Interviewer: How does an antibody grip a surface where greasy side chains sit among arginines, histidines and polar backbone? That is the problem posed by the strands and loops of this cupin domain-containing protein from Nocardioides.

The target sequence is: MSAKEDGRVDLTRVAAELVGDLGNHASGRTARTIVHGSGLRTVVMALDTGRELADHKAPGPAVLQVLRGELELRWEGEVAVLREGELIPIPDAIHAVHAQTRCAFMLSVALPSA

The starting antibody Fv, with each chain numbered sequentially, is: VH: EVQLQQPGPVLVKPGASVRMSCKASGYTFTDYAMNWVKQSHGKSLEWIGIITAKIGQIKYNQKFKGKATLTVDTSSSTAYMELNSLTSEDSAVYYCTRDLSKDSPSDGMEYWGQGTSVTVSS VL: DVVLTQTPLSLPVNIGDQASISCKSTKSLDFYGFGILLDWYLQKPGQSPQLLIYLANTRASGVPDRFSGSGSGTDFTLKISRVEAEDLGVYYCFQSLISYTFGSGTKLEIK

Computed backbone of the complex, before any changes:
């Protein structure tokens, strides 16, 4: 369902599925890996309102792109509010993601090649 | 019921190639990736690589690049691994294994085939 | 590559004992705050490996609650609160952050 014949992924549908499944997960989080590339990993995540991914550092250069809803990215006293369609480079610092609404976002992380 | 069917033991000569199958059933084959794992006698498990079933996107363990070739045939829901230029070091049990639910970022290997034992002769 | 070091290599126990198995990674396995990309597998004699724990502490479907995983960063532990005969076999940790690797294994066996 999530992939097309040429490997395309319908991100709007993935986001809707992950948000729709949030009630089945006590953590208030759902996720799906989209790309398993040798130097890139892409995951779509959803968070229920008020849930948080706290105090993390990306394992490599990364971007966050909001697919649905609204969230805050917080780091070192800074706050960025992001809405559907917005993308932010992840700071090279410890950061947190806080869902302002039910939201879905995509993380793309560059990883060291083997 | 998810099943991964692998062929029984094979005996091959040094220098030859072997191609083994992993026939999947009980789930939508194109929604998941397939991993391959080697287990030599008396040794730990070694991850060989992963192939996405839809488009055939592949990541190999560097140790197995040039040794193993992963393919899929979506019309038959079958994954394949070919090992070339066989030596006694290739004698092992080879498993195919499917990752966790599509709703998890973990590549945890939830379903395993029974394994194909490859013995490089003599 | 990420190296996973398991201790002990062999763990003799009596039925009913608590067992504890350590896995140490040369690199942090945290994946962007979602979870920790460390799994535990059990291979019973004569069988294929089976998934026990993923994301460091989440039990796979059908795994009894006597199994628990813990740890973060580079240090991880699998605990079995009361060992049963069906738990005997070799336990492997596994990381899927970079170039996917297994630990060396820990054999759980009866004294």
């Amino acid at each position: 369902m999530s992939a097309k014949e040429d490997g395309r992924v319908d991100l709007t549908r993935v986001a809707a599925e992950l948000v729709g499944d949030l009630g089945n997960h006590a953590s208030g989080r759902t996720a799906r890996t989209i790309v398993h590339g040798s130097g890139l990993r892409t995951v779509v995540m959803a968070l229920d309102t008020g849930r948080e991914l706290a105090d993390h550092k990306a394992p490599g250069p990364a971007v966050l792109q909001v697919l649905r809803g609204e969230l805050e990215l917080r780091w070192e006293g800074e706050v960025a509010v992001l809405r559907e369609g917005e993308l932010i480079p992840i700071p090279d610092a410890i950061h947190a993601v806080h869902a302002q609404t039910r939201c879905a976002f995509m993380l793309s992380v560059a990883l060291p090649s083997a | 019921e998810v099943q991964l069917q692998q062929p029984g033991p094979v005996l091959v000569k040094p220098g030859a190639s072997v191609r083994m199958s992993c026939k999947a059933s009980g789930y939508t084959f194109t929604d998941y990736a397939m991993n391959w794992v080697k287990q030599s006698h008396g040794k730990s498990l070694e991850w060989i690589g992963i192939i996405t079933a839809k488009i055939g996107q592949i990541k190999y363990n560097q140790k197995f690049k040039g040794k193993a070739t992963l393919t899929v045939d979506t019309s038959s829901s079958t994954a394949y691994m070919e090992l070339n230029s066989l030596t006694s070091e290739d004698s092992a049990v080879y498993y195919c294994t499917r990752d966790l639910s599509k709703d998890s970022p973990s590549d945890g290997m939830e379903y395993w085939g029974q394994g194909t034992s490859v013995t490089v002769s003599s | 590559d990420v190296v996973l070091t398991q201790t002990p290599l062999s763990l003799p126990v009596n039925i009913g004992d608590q067992a504890s198995i350590s896995c140490k990674s040369t690199k942090s396995l945290d994946f962007y705050g979602f979870g920790i990309l460390l799994d535990w597998y059990l291979q019973k004699p004569g069988q294929s490996p089976q998934l026990l724990i993923y994301l460091a502490n989440t039990r796979a479907s059908g795994v009894p609650d006597r199994f628990s995983g813990s740890g973060s960063g580079t240090d991880f532990t699998l605990k079995i609160s009361r060992v049963e005969a069906e738990d005997l076999g070799v336990y492997y940790c596994f990381q899927s952050l970079i170039s996917y690797t297994f630990g060396s294994g820990t054999k759980l066996e009866i004294k």

Designer: It has to bury nonpolar surface without leaving polar groups short of partners. Every structure and every shift in binding here is computed, and none is confirmed by measurement.

Interviewer: What would you expect from light Tyr32Phe?

Designer: Much stronger predicted binding. The starting design has no reliable placement on the target. With the hydroxyl gone, this CDR-L1 ring nestles against target His56, Ala58, Pro59, Ala62, Ile90, Leu107 and Val109, and the residue makes a backbone hydrogen bond to His56. That mostly nonpolar pocket probably has no partner for a buried hydroxyl. This variant becomes the current lead.

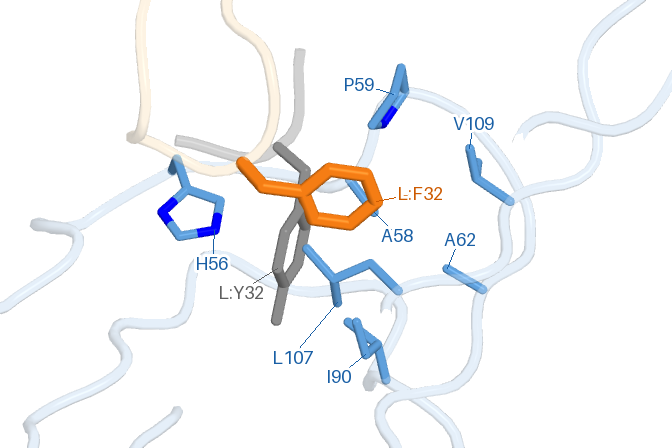
Light Tyr32Phe among target His56, Pro59, Ile90, Leu107 and Val109, with the old side chain gray, the new one orange and target residues blue. Only one of the repeated predictions is pictured each time, with dashes for its possible hydrogen bonds; some don't hold up in repeat predictions, and the text doesn't count them.

Interviewer: With light Gly33Arg+Ile98Gln, is binding tightened or loosened?

Designer: Greatly loosened, by the look of the prediction, and no dependable complex emerges. In the current lead, Gly33 in CDR-L1 makes a backbone hydrogen bond to target Arg29, while Ile98 in CDR-L3 rests on target Leu111 and Pro112. A new arginine could repel Arg29, and glutamine is a polar substitute at a greasy contact. Either could be responsible.

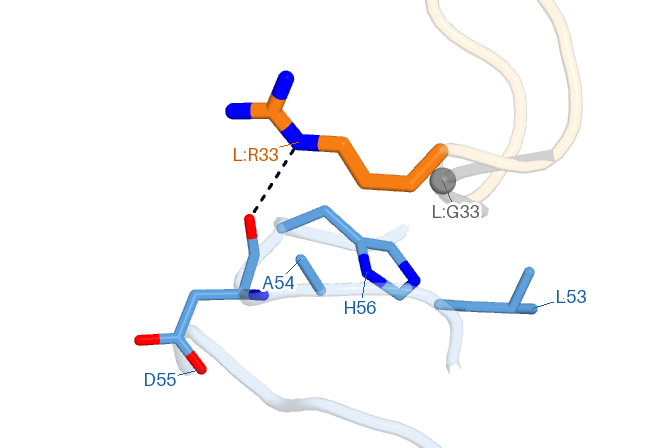
Light Gly33Arg beside target Leu53, Ala54, Asp55 and His56.

Interviewer: Is heavy Gln57Leu + light Ile98Val better, worse or a tie?

Designer: Far worse, as modelled. Gln57 in CDR-H2 lies against target Val35 and hydrogen-bonds to the backbone of His36 and Gly37, whereas leucine only grazes Val35. The shorter light Val98 loses target Leu111 and hardly reaches Pro112. New contacts from heavy Lys54 to target Gly7 and heavy Lys102 to target Arg32 evidently don't compensate.

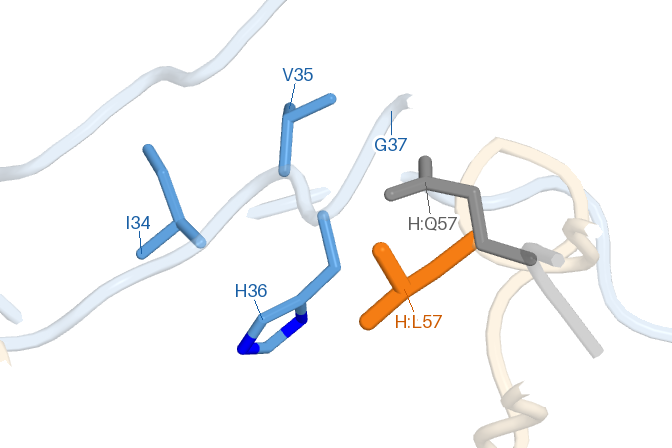
Heavy Gln57Leu near target Ile34, Val35, His36 and Gly37.

Interviewer: What is the expected affinity change for heavy Gln57Leu alone?

Designer: A clear predicted decrease, though smaller than for the pair, which suggests that shortening light Ile98 adds its own cost. Leucine brushes target Ile34, Val35 and His36, but its side chain cannot hydrogen-bond to their backbone. It loses even though heavy Lys102 and Pro105 gain contacts and heavy Lys59 escapes the like charge of target Arg41.

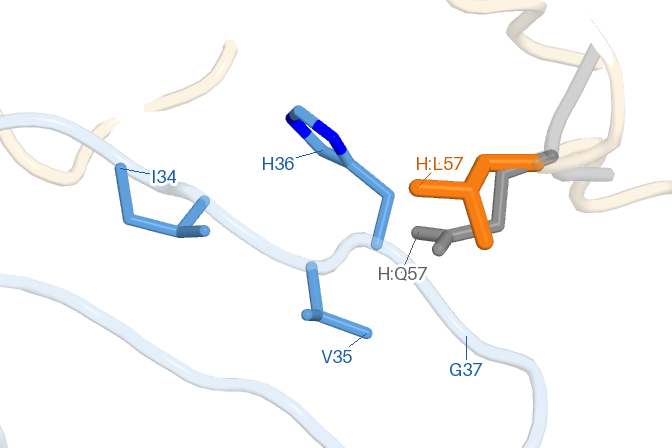
Heavy Gln57Leu alongside target residues Ile34 to Gly37.

Interviewer: What should we expect from light Phe32Leu+Ile98Ala?

Designer: Much weaker binding, likely, with no trustworthy docking. Leucine lacks the broad ring that fills the pocket around target Pro59 and Leu107, and alanine offers little to target Leu111 and Pro112. Both remove nonpolar surface, and their effects can't be separated.

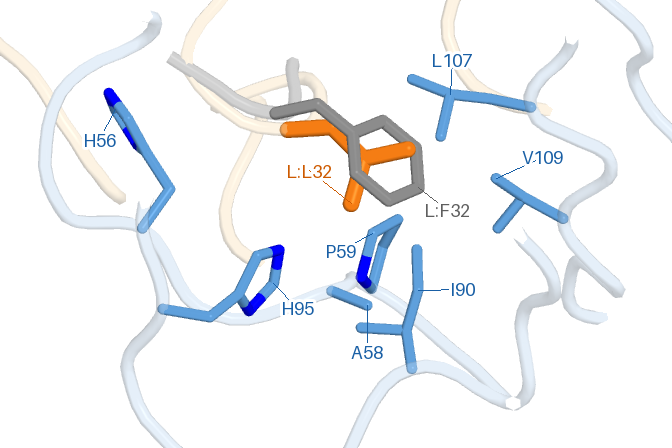
Light Phe32Leu among target His56, Pro59, Ile90, Leu107 and Val109.

Interviewer: Does heavy Ser106Gly+Glu110Gly tighten or loosen binding?

Designer: It plainly tightens it, according to the prediction. Neither CDR-H3 position touches the target consistently, before or after, so the effect looks indirect. Heavy Asp103 gives up a salt bridge with target Arg32, but leaves the like-charged Asp21 and pairs backbone to backbone with Thr33. Heavy Lys59 moves away from target Arg41 and settles on His36, while heavy Gln57 now bonds to the backbone of Ile34 as well as His36. Glycine may let the loop adopt a better-fitting shape, though neither substitution can be credited alone. Both join light Phe32 in the current lead.

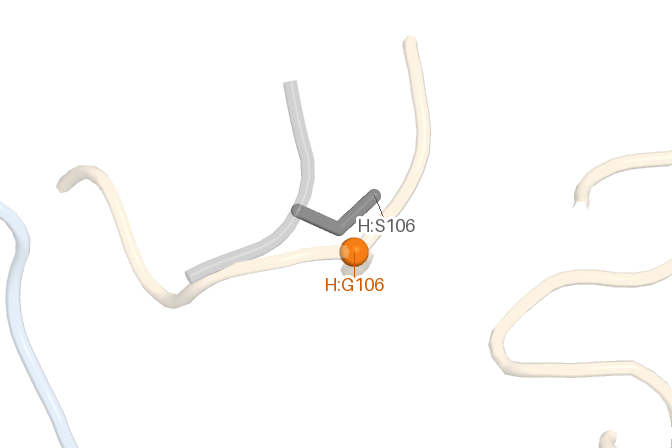
Heavy Ser106Gly, with no target residue close enough to draw.

Interviewer: How would you tag heavy Ala33His: better, worse or tie?

Designer: Worse, in the model. This CDR-H1 position makes no lasting target contact as either residue. Yet heavy Gln57 loses its hydrogen bonds to the backbone of target Ile34 and His36, while heavy Ile55 gains a contact with target Glu5. The bulkier histidine may be nudging the neighboring CDR-H2 out of place.

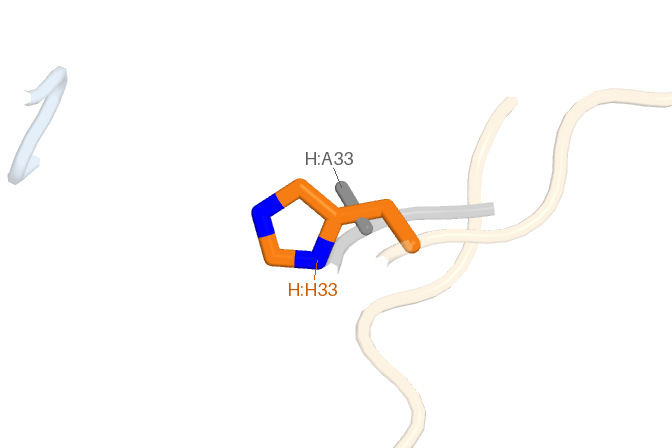
Heavy Ala33His, with no target residue within drawing range.

Interviewer: And the expected affinity change for heavy Ala33His+Gln57Leu?

Designer: A large computed decrease. His33 just reaches target His36, and Leu57 only skims target Ile34, with glutamine's two backbone bonds gone. Leucine evidently doesn't rescue the histidine variant.

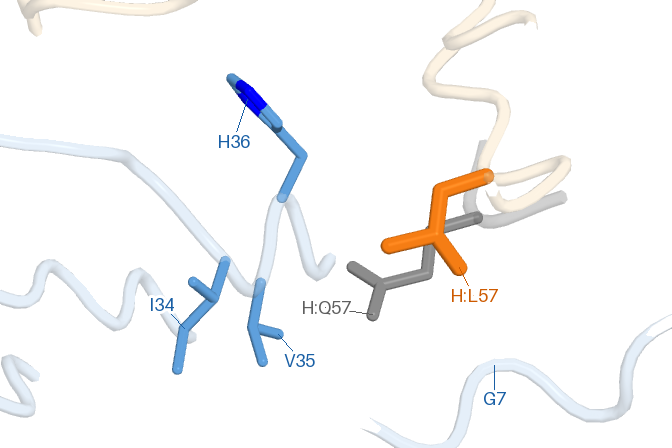
Heavy Gln57Leu near target Gly7, Ile34, Val35 and His36.

Interviewer: What do you expect of heavy Pro105Ala + light Leu97Thr?

Designer: Far weaker binding, probably, and the model finds no convincing placement. Pro105 in CDR-H3 normally sits on target Ala31 and Val43, and Leu97 in CDR-L3 on target Pro59. Alanine gives up proline's ring and rigidity, while threonine is shorter and more polar than leucine. Either loss could matter.

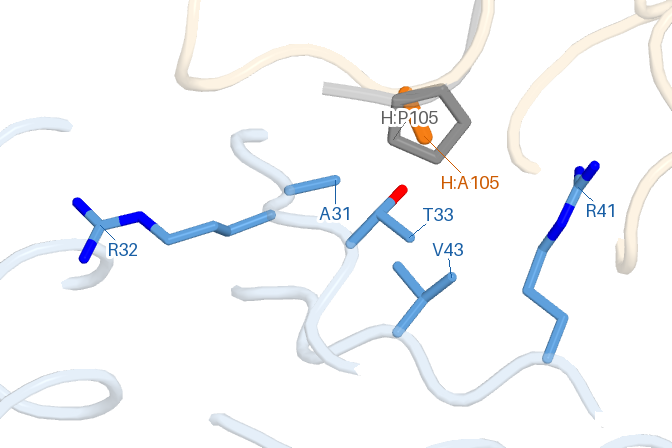
Heavy Pro105Ala near target Ala31, Thr33, Arg41 and Val43.

Interviewer: Is binding tightened or loosened by light Ser99Gly?

Designer: Seemingly neither, as computed. Serine at this CDR-L3 position has no consistent target partner, and glycine makes only a glancing contact with target Ala114. There appears to be little to lose, and the current lead stays.

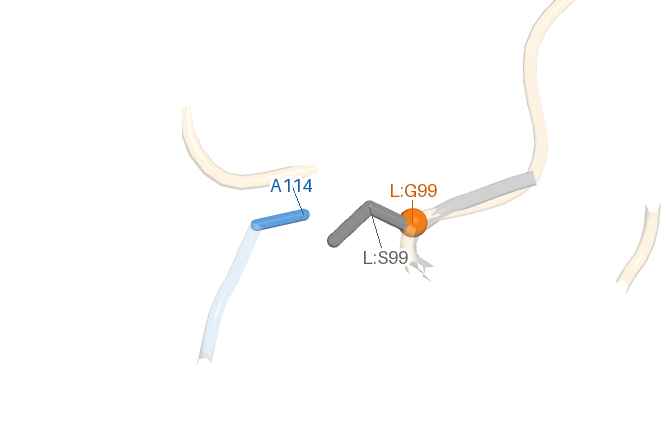
Light Ser99Gly near target Ala114.

Interviewer: Better, worse or tie for light Phe31Trp+Gly33Asp?

Designer: A predicted tie. In CDR-L1, Trp31 keeps phenylalanine's contacts with target Arg41, Val43 and Pro59, and trades Met45 for Leu107 and Val109. Asp33 retains the backbone bond to target Arg29 and adds a salt bridge with it. It also lies against Leu53, Ala54 and His56 and bonds to the Ala54 backbone.

There are costs nearby, however. Light Phe32 gains target His95 but loses Ala62 and its hydrogen bond to His56, and light Phe34 leaves target Arg29. Gains and losses may cancel, and neither substitution is carried forward.

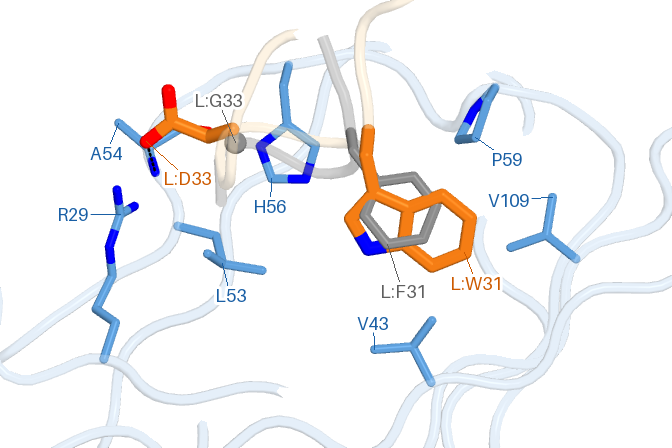
Light Phe31Trp+Gly33Asp among target Arg29, Val43, Ala54, His56, Pro59 and Val109.

Interviewer: What affinity change is expected from heavy Gln57Leu alone, now that the current lead has the two glycines?

Designer: A clear decrease is predicted again. This time leucine does settle against target Val35 and His36, and light Tyr100 also gains His36, although heavy Ile55 loses target Gly7. The added packing apparently can't replace glutamine's bonds to the target backbone.

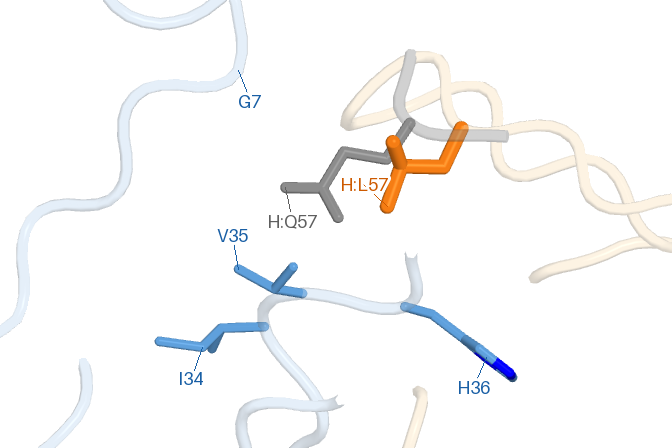
Heavy Gln57Leu with target Gly7, Ile34, Val35 and His36.

Interviewer: What would you expect with heavy Gln57Ile?

Designer: Weaker binding, most likely. Isoleucine leans on target His36, as does light Tyr100, but the hydrogen bonds to Ile34 and His36 disappear. Two differently shaped hydrocarbons both fall short, which points to the missing amide as the cause.

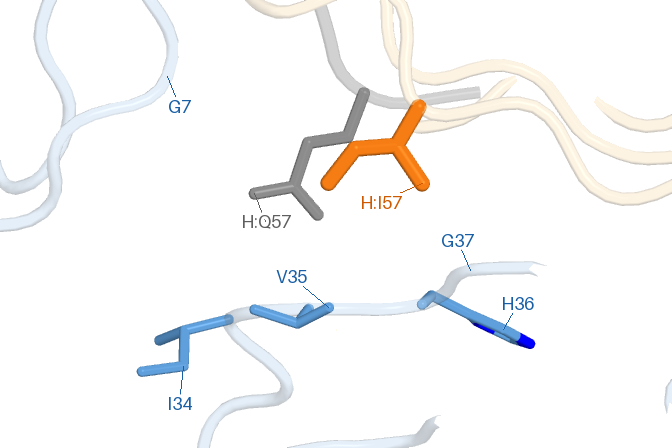
Heavy Gln57Ile beside target Gly7 and Ile34 to Gly37.

Interviewer: With light Leu97Thr+Tyr100Pro, is binding tighter or looser?

Designer: Much looser, judging by the model, which yields no reliable complex. Leu97 covers target Pro59 in the current lead, while Tyr100 only brushes target His36 and Arg41. Threonine reduces that cover, and proline could distort CDR-L3. Both variants containing Thr97 fare badly, but each has a second substitution, so its role remains uncertain.

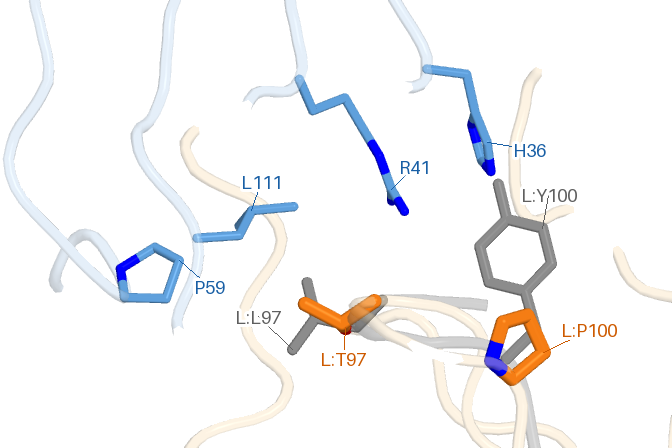
Light Leu97Thr+Tyr100Pro near target His36, Arg41, Pro59 and Leu111.

Interviewer: Which tag fits light Ser99Met: better, worse or tie?

Designer: Tie, by prediction. Methionine finds no stable target contact, just as serine doesn't. With glycine also neutral, side-chain size seems to matter little here, and serine stays.

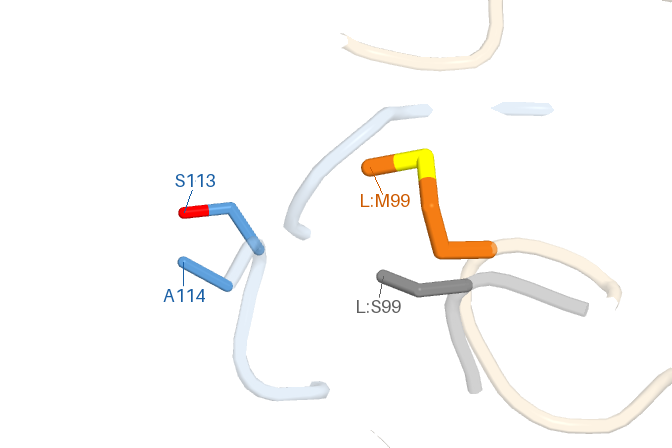
Light Ser99Met near target Ser113 and Ala114.

Interviewer: What is the expected affinity change for heavy Ile55Tyr+Lys59Ser?

Designer: None to speak of in the calculation. In CDR-H2, Ile55 rests on target Gly7, whereas Tyr55 pairs with it backbone to backbone and lies against Val9. Ser59 keeps lysine's contact with target His36 and adds a bond to its backbone. Heavy Gln57 and light Lys27 also gain bonds to the target backbone, at Gly7 and Pro59 respectively. The contacts don't explain why this brings no gain, and the current lead is unchanged.

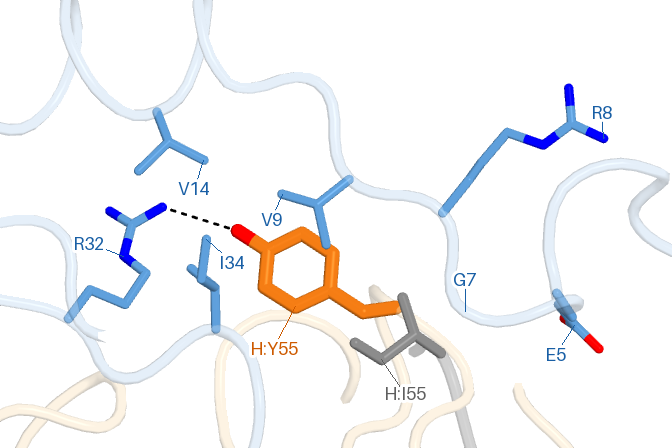
Heavy Ile55Tyr near target Glu5, Gly7, Arg8 and Val9.

Interviewer: Which design comes out best overall?

Designer: The one carrying light Tyr32Phe + heavy Ser106Gly+Glu110Gly. Its predicted binding is far better than that of the starting design, though its modelled interface is only moderately certain.

Its sequence is: VH: EVQLQQPGPVLVKPGASVRMSCKASGYTFTDYAMNWVKQSHGKSLEWIGIITAKIGQIKYNQKFKGKATLTVDTSSSTAYMELNSLTSEDSAVYYCTRDLSKDSPGDGMGYWGQGTSVTVSS VL: DVVLTQTPLSLPVNIGDQASISCKSTKSLDFFGFGILLDWYLQKPGQSPQLLIYLANTRASGVPDRFSGSGSGTDFTLKISRVEAEDLGVYYCFQSLISYTFGSGTKLEIK

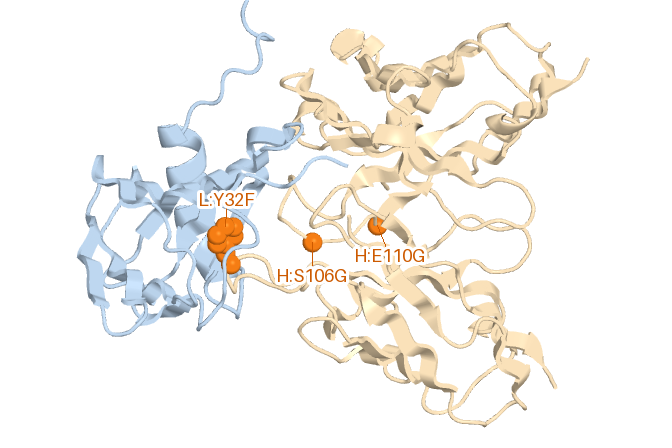
The whole final complex, with the target pale blue, the binder pale orange and the side chains that differ from the start as orange spheres.

Interviewer: So what does this target want from a binder?

Designer: The predictions favor nonpolar packing from the light chain, above all phenylalanine at light 32 in the pocket lined by target Pro59, Ile90, Leu107 and Val109. Light Phe31 and Phe34 spread over the adjoining strands around target Met45. Light Leu97 on target Pro59, light Ile98 on Leu111 and Pro112, and heavy Pro105 on Ala31 and Val43 look worth keeping, although that evidence comes from paired substitutions.

Along target Thr33 to His36, they favor hydrogen bonds from heavy Gln57 and Asp103, with heavy Ile50, Thr52 and Lys59 gathered around His36. The glycine pair at heavy 106 and 110 seems to support that arrangement, while light 99 is tolerant.

They argue against a hydroxyl on the light 32 ring, leucine or isoleucine at heavy 57, histidine at heavy 33 and, more tentatively, smaller or polar residues at the CDR-L3 packing positions. Extra contacts alone, even a salt bridge, don't guarantee better predicted binding.